Client: The target is a Sel1 repeat family protein from Morganella: MADKYLAQKETEQAEYWYRKAAEQNNTYAQNALGKLLLLDDQSPDSLMQAKIWFEKAATQQYAPAQTNLGNVYLHLADLNDKKK

The starting design is a 94-residue minibinder: MIEELIRKLSELREKLQRAIADPFSSEEEIEEIAREIISVAKELAKELKKEGISGVISSGNLRIAFRKEGNNYIVYITSKDKGEYFIFVLRPIQ

In silico complex, binder last:
Amino acid sequence: MADKYLAQKETEQAEYWYRKAAEQNNTYAQNALGKLLLLDDQSPDSLMQAKIWFEKAATQQYAPAQTNLGNVYLHLADLNDKKK
Amino acid sequence: MIEELIRKLSELREKLQRAIADPFSSEEEIEEIAREIISVAKELAKELKKEGISGVISSGNLRIAFRKEGNNYIVYITSKDKGEYFIFVLRPIQ
């Protein structure tokens, strides 16, 4: 019972600290924040927010973020195709 | 043809990765490559369904798997050499 609430709190604390580090241009944190934004939500808004963070890390040549950015572009392209 | 579509996906995946890594690539170029990948992947899914093929296909250094999950088709492509993969969900056309 309490394990689930503690894991939720730890996730929220992790997001806060990753956001702080990502704003200071840390590539690992930028990639991690992008992944957290998409953990339970892959709506267009969440994909666009994650894209911003992945782009920041990818332009610094952080390879995991370049891969994640590619997946975001593919996801967005799939969603846009369905609007036709 | 299935083999031709698989080869095209491999080429496009490499093109996408190169464009993302290139600081001079435009966002429009990257988006166009992504759209082409989705189009070819959907054509591949149609051909696999038409031929009655389900499960996993290997071609050279690529492994392509698809399965039906509810009303969705899940397609993922992996490279045996790099362990990279794309996962995306294709929904049936209405």
């Amino acid at each position: 019972m309490a394990d689930k609430y503690l894991a939720q709190k730890e996730t929220e604390q992790a997001e806060y600290w990753y956001r702080k580090a990502a704003e200071q241009n840390n590539t690992y944190a930028q990639n991690a924040l992008g992944k957290l934004l998409l953990l339970d939500d892959q709506s267009p808004d969440s994909l666009m927010q994650a894209k911003i963070w992945f782009e920041k890390a990818a332009t610094q040549q952080y390879a995991p973020a370049q891969t994640n950015l590619g997946n975001v572009y593919l996801h967005l392209a799939d969603l846009n195709d369905k609007k036709k | 043809m299935i083999e031709e579509l698989i080869r095209k996906l491999s080429e496009l995946r490499e093109k996408l990765q190169r464009a993302i890594a290139d600081p001079f690539s435009s966002e429009e170029e990257i988006e166009e490559i992504a759209r082409e990948i989705i189009s070819v992947a959907k054509e591949l899914a149609k051909e696999l369904k038409k031929e009655g093929i389900s499960g996993v296909i290997s071609s050279g250094n690529l492994r392509i798997a698809f399965r039906k999950e509810g009303n969705n088709y899940i397609v993922y492509i992996t490279s045996k050499d790099k362990g990279e993969y794309f996962i995306f969900v294709l929904r049936p056309i209405q």

Where do they meet?

Consultant: On a mostly helical target surface, where Y73 and L74 offer hydrophobic packing, flanked by charged K51, D78 and D81. Binder helix 2 supplies most contacts, helped by helix 1 and strand 4. All structures here are predicted, and every binding verdict is computed from them rather than measured.

Client: Taking the starting design as the incumbent, what does Q17F in binder helix 1 do?

Consultant: Predicted binding is reduced. Q17 has no lasting target contact, whereas F17 rests against target T67 and the pose shifts. Accommodating the ring may disturb the fit elsewhere.

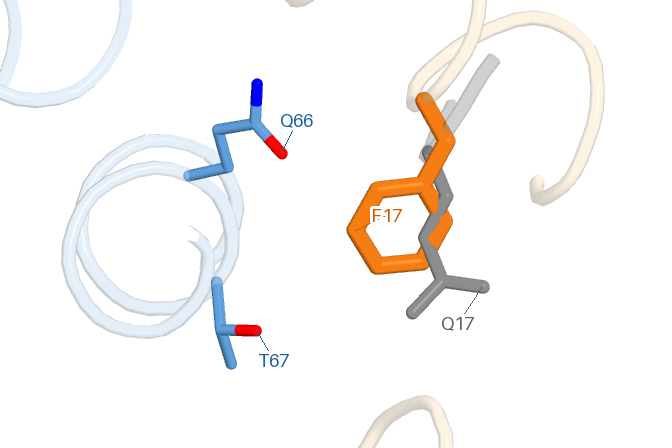
Q17F beside target Q66 and T67, with the old side chain gray, the new one orange and target residues blue, as in all close-ups. The close-ups each come from a single predicted structure, whose polar contacts are dashed; the discussion ignores those that don't recur across predictions.

Client: What about E27L, in helix 2?

Consultant: The modelled interface deteriorates sharply. E27 forms a salt bridge with target K51 and leans on Y73, though it lies near the like-charged E55. With leucine, no reliable pose emerges, suggesting that the bridge outweighs that repulsion.

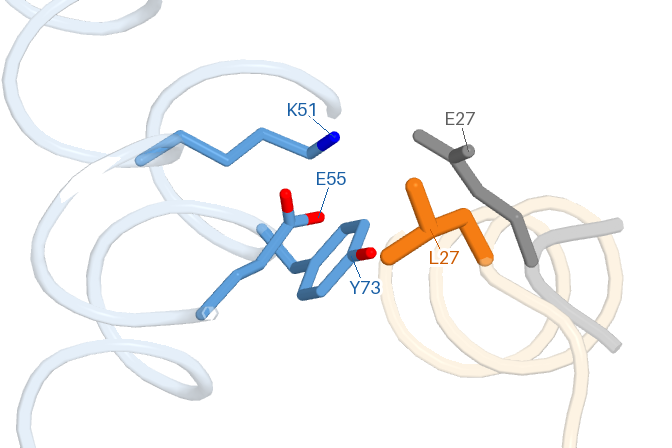
E27L laid onto the incumbent's pose, with target K51, E55 and Y73.

Client: And R35L, on the same helix?

Consultant: The predicted effect is strongly negative. R35 only grazes target A77, yet the variant cannot be placed with confidence. So faint a contact does not explain the loss.

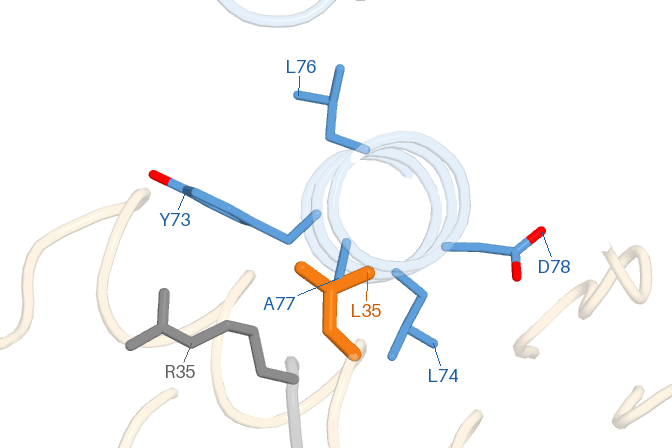
R35L overlaid on the incumbent's pose, near target Y73, A77 and D78.

Client: How does I38T, a turn further along, fare?

Consultant: It comes out far behind in the prediction. I38 nestles against target L74, A77 and D78. Threonine is smaller and more polar, so it probably covers that patch poorly, and the docking becomes uncertain.

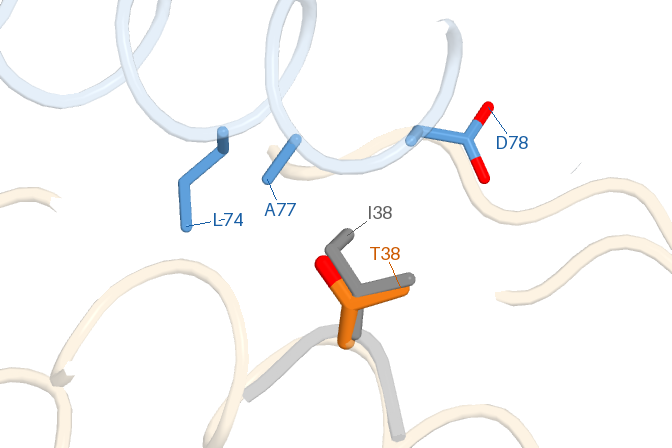
I38T with target L74, A77 and D78.

Client: What happens with A34E, also in helix 2?

Consultant: Predicted binding is greatly reduced. A34 sits against target Y73 and L74, while the variant finds no dependable pose. Glutamate likely forces both bulk and charge into a snug, hydrophobic spot.

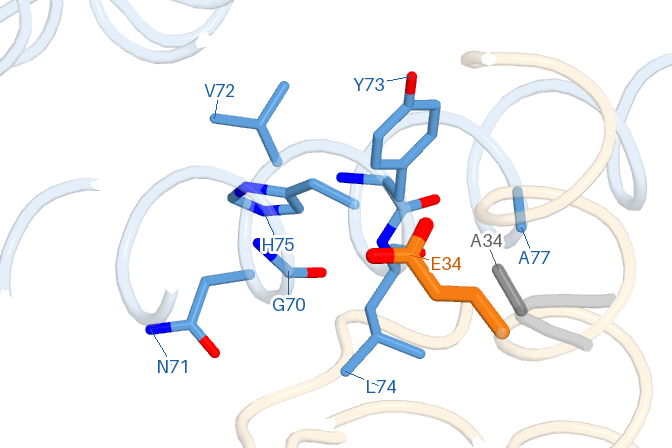
A34E laid onto the incumbent's pose, with target G70, Y73, L74 and A77.

Client: And A34F?

Consultant: This too falls far behind in the prediction, with no trustworthy pose. Since charged and hydrophobic replacements both suffer, the simplest inference is that Y73 and L74 leave room only for something small. The starting design remains the incumbent.

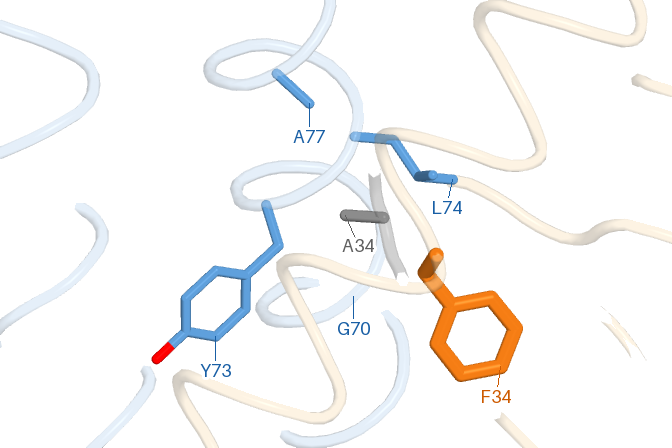
A34F overlaid on the incumbent's pose, with target G70, Y73, L74 and A77.

Client: What does K42R do, later in helix 2?

Consultant: The modelled interface improves, and this variant becomes the incumbent. Lysine and arginine both form salt bridges with target D78 and D81. The partners stay the same, but arginine's broad guanidinium group may span the carboxylates more comfortably.

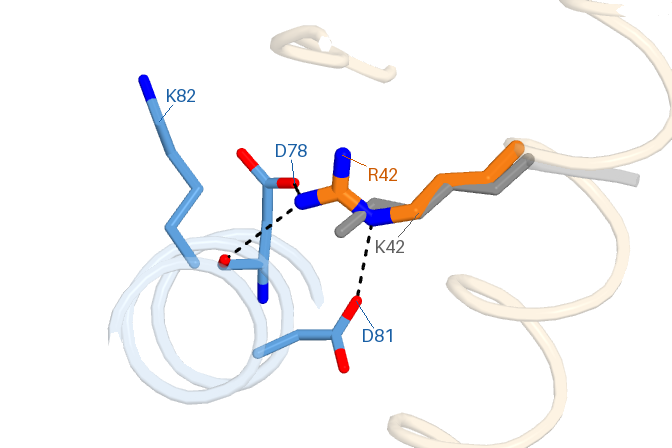
K42R with target D78, D81 and K82.

Client: With R42 in place, what about R13K in helix 1?

Consultant: Predicted binding is essentially unchanged. Neither side chain holds a persistent target contact, and the charge is conserved. The incumbent keeps R13.

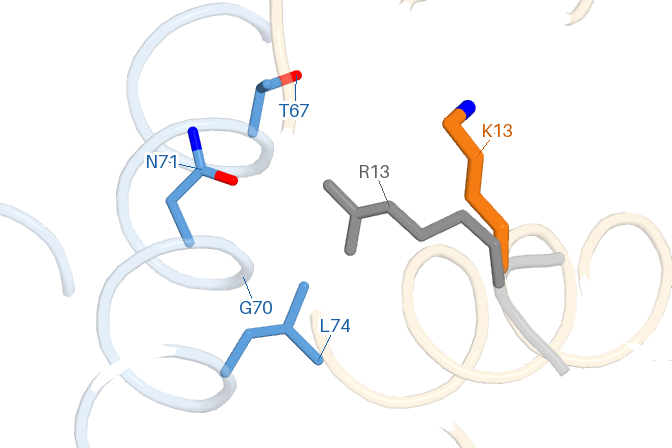
R13K near target T67, G70, N71 and L74.

Client: And K46R, in helix 2?

Consultant: The predicted effect is neutral, so K46 stays. The chemistry matches the replacement at 42, but in this pose neither residue has a steady partner on the target.

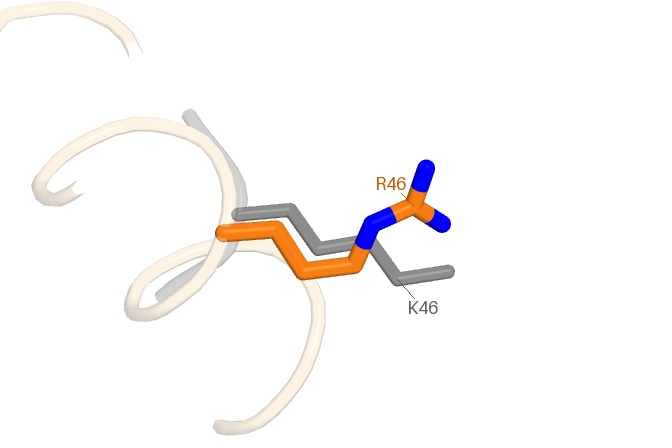
K46R, with no target residue close enough to be drawn.

Client: How about V89K, in strand 4?

Consultant: Predicted binding is greatly improved, making this the incumbent. Valine and lysine alike merely brush target D78. The new contacts arise nearby: binder E84 meets target P64, and binder F88 settles against H75 and D78. Lysine may help indirectly, by changing how the strand sits, though its own contacts do not show how.

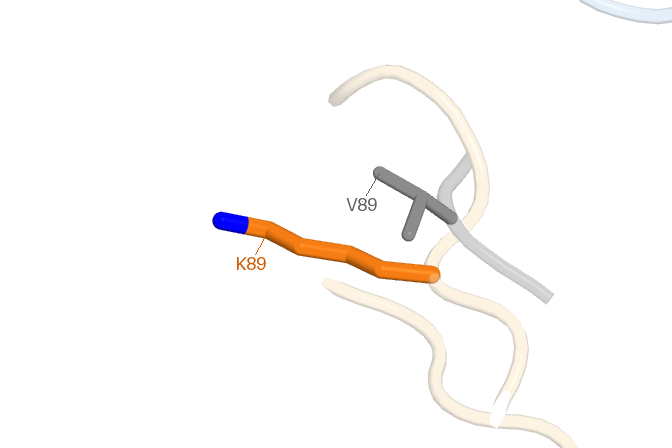
V89K, with no target residue near enough to appear.

Client: On top of R42 and K89, what does E32R in helix 2 do?

Consultant: It comes out about level in the prediction and is not kept. Neither residue engages the target consistently, which may be why the charge reversal is tolerated. Binder R91 gains contact with target L79, to no clear benefit.

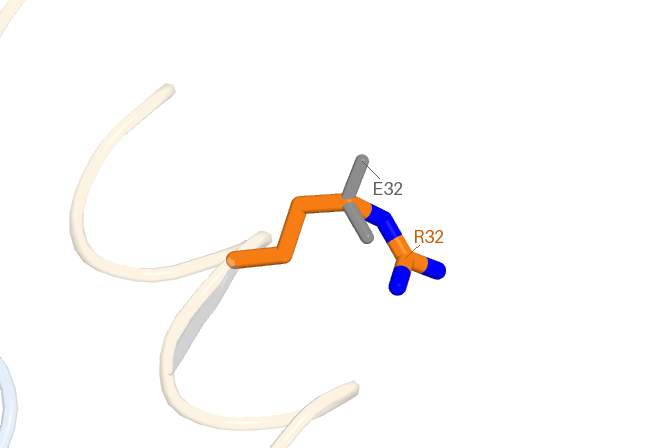
E32R, with no target residue within drawing range.

Client: What about F88N, in strand 4?

Consultant: The modelled interface deteriorates. F88 lies across target L74, H75 and D78, while asparagine retains only H75, and binder E84 loses touch with target T67. The broad ring seems to cover a surface that a small amide cannot.

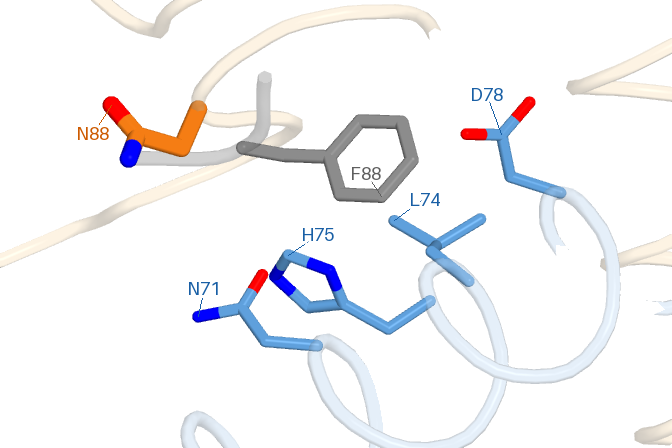
F88N with target N71, L74, H75 and D78.

Client: Back in helix 2, what about R35N?

Consultant: Predicted binding is sharply reduced. The glancing contact with target A77 gives way to an unresolved pose, as with leucine. Arginine's charge or length may matter, but the contacts leave the cause open.

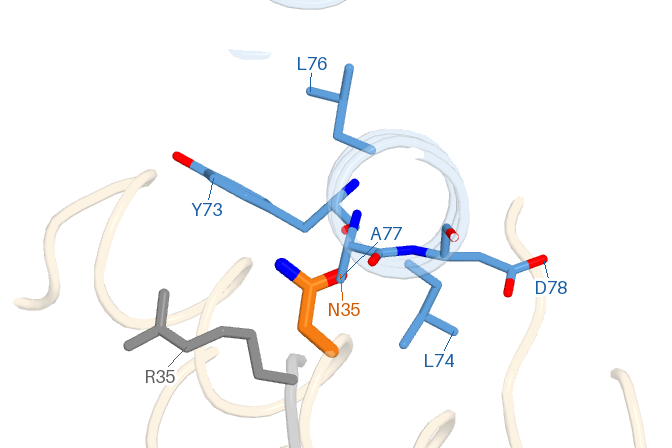
R35N laid onto the incumbent's pose, near target Y73, A77 and D78.

Client: And R91H, in the binder's terminal loop?

Consultant: The modelled interface holds roughly steady, so R91 stays. In the incumbent, it forms salt bridges with target D78 and D81 and hydrogen bonds to their backbone. Histidine keeps only the packing on D78 and a hydrogen bond to it from the binder's own backbone. New contacts may compensate: binder R13 hydrogen-bonds to target N71, binder Q17 to the backbone of target Q66, and binder E84 pairs with target K35.

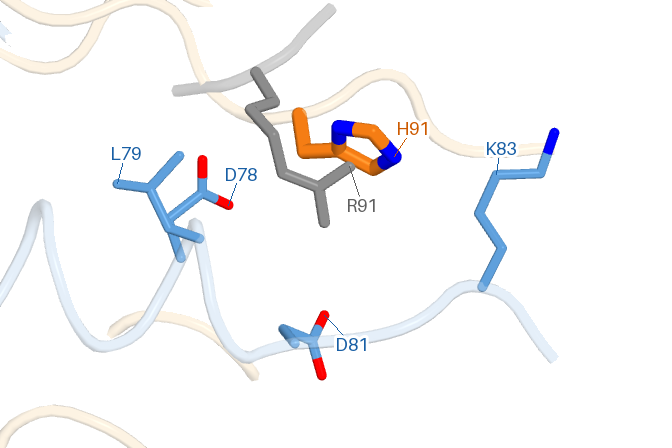
R91H with target D78, L79, D81 and K83.

Client: What does R42H do, in helix 2?

Consultant: The predicted effect is heavily negative. Arginine bridges to target D78 and D81, whereas histidine yields no credible pose. Shorter and mostly uncharged, it probably cannot serve that acidic pair as lysine and arginine do.

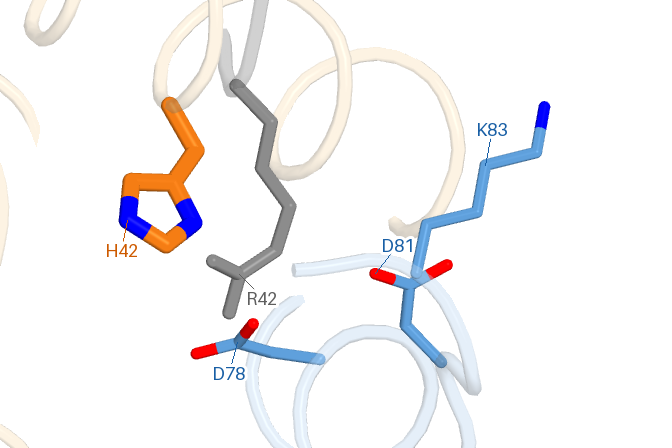
R42H overlaid on the incumbent's pose, with target D78, D81 and K83.

Client: And F86R, in strand 4?

Consultant: It lands far behind in the prediction. In the incumbent, F86 rests on target T67 and N71, and with arginine the placement becomes unreliable. A flat ring presumably suits these uncharged residues better than a flexible, charged chain.

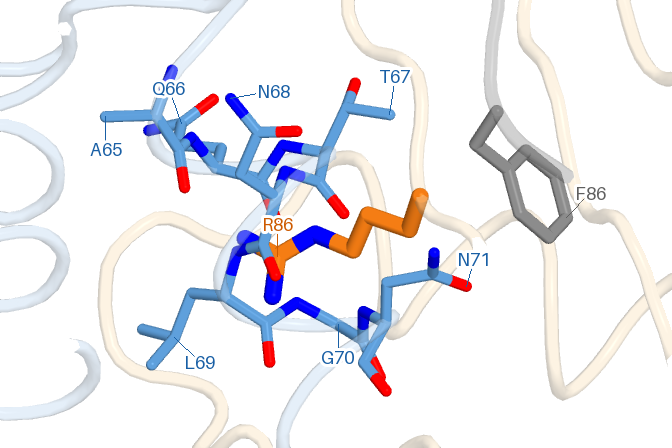
F86R laid onto the incumbent's pose, with target Q66, T67, G70 and N71.

Client: Which design is best overall?

Consultant: The one carrying K42R and V89K, which has a confidently modelled interface and comes out far ahead of the start in the prediction: MIEELIRKLSELREKLQRAIADPFSSEEEIEEIAREIISVARELAKELKKEGISGVISSGNLRIAFRKEGNNYIVYITSKDKGEYFIFKLRPIQ

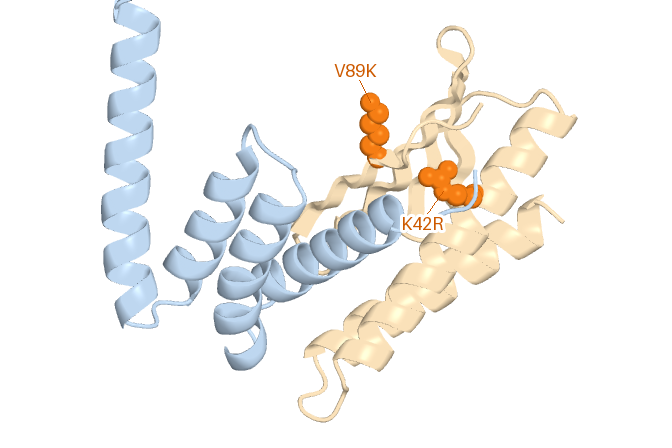
The final complex, with the target pale blue, the binder pale orange and the side chains that differ from the start as orange spheres.

Client: What does this target want from a binder?

Consultant: The predictions favor close packing around target Y73 and L74, with small A34 and larger, hydrophobic I38. Binder L16, I30 and I37 also pack there, though they are untested. Matching charges flank this patch: an acid at binder 27 for target K51, and a long, positive side chain at 42, preferably arginine, for D78 and D81. In strand 4, the models prefer aromatic F86 and F88 against the target helix, with lysine at 89. They also favor keeping R35, despite its slight contact, while positions 13, 32, 46 and 91 tolerate the replacements tried. The changes to avoid are bulk at 34, phenylalanine at 17, loss of charge at 27, 35 or 42, and polar replacements at 38, 86 or 88.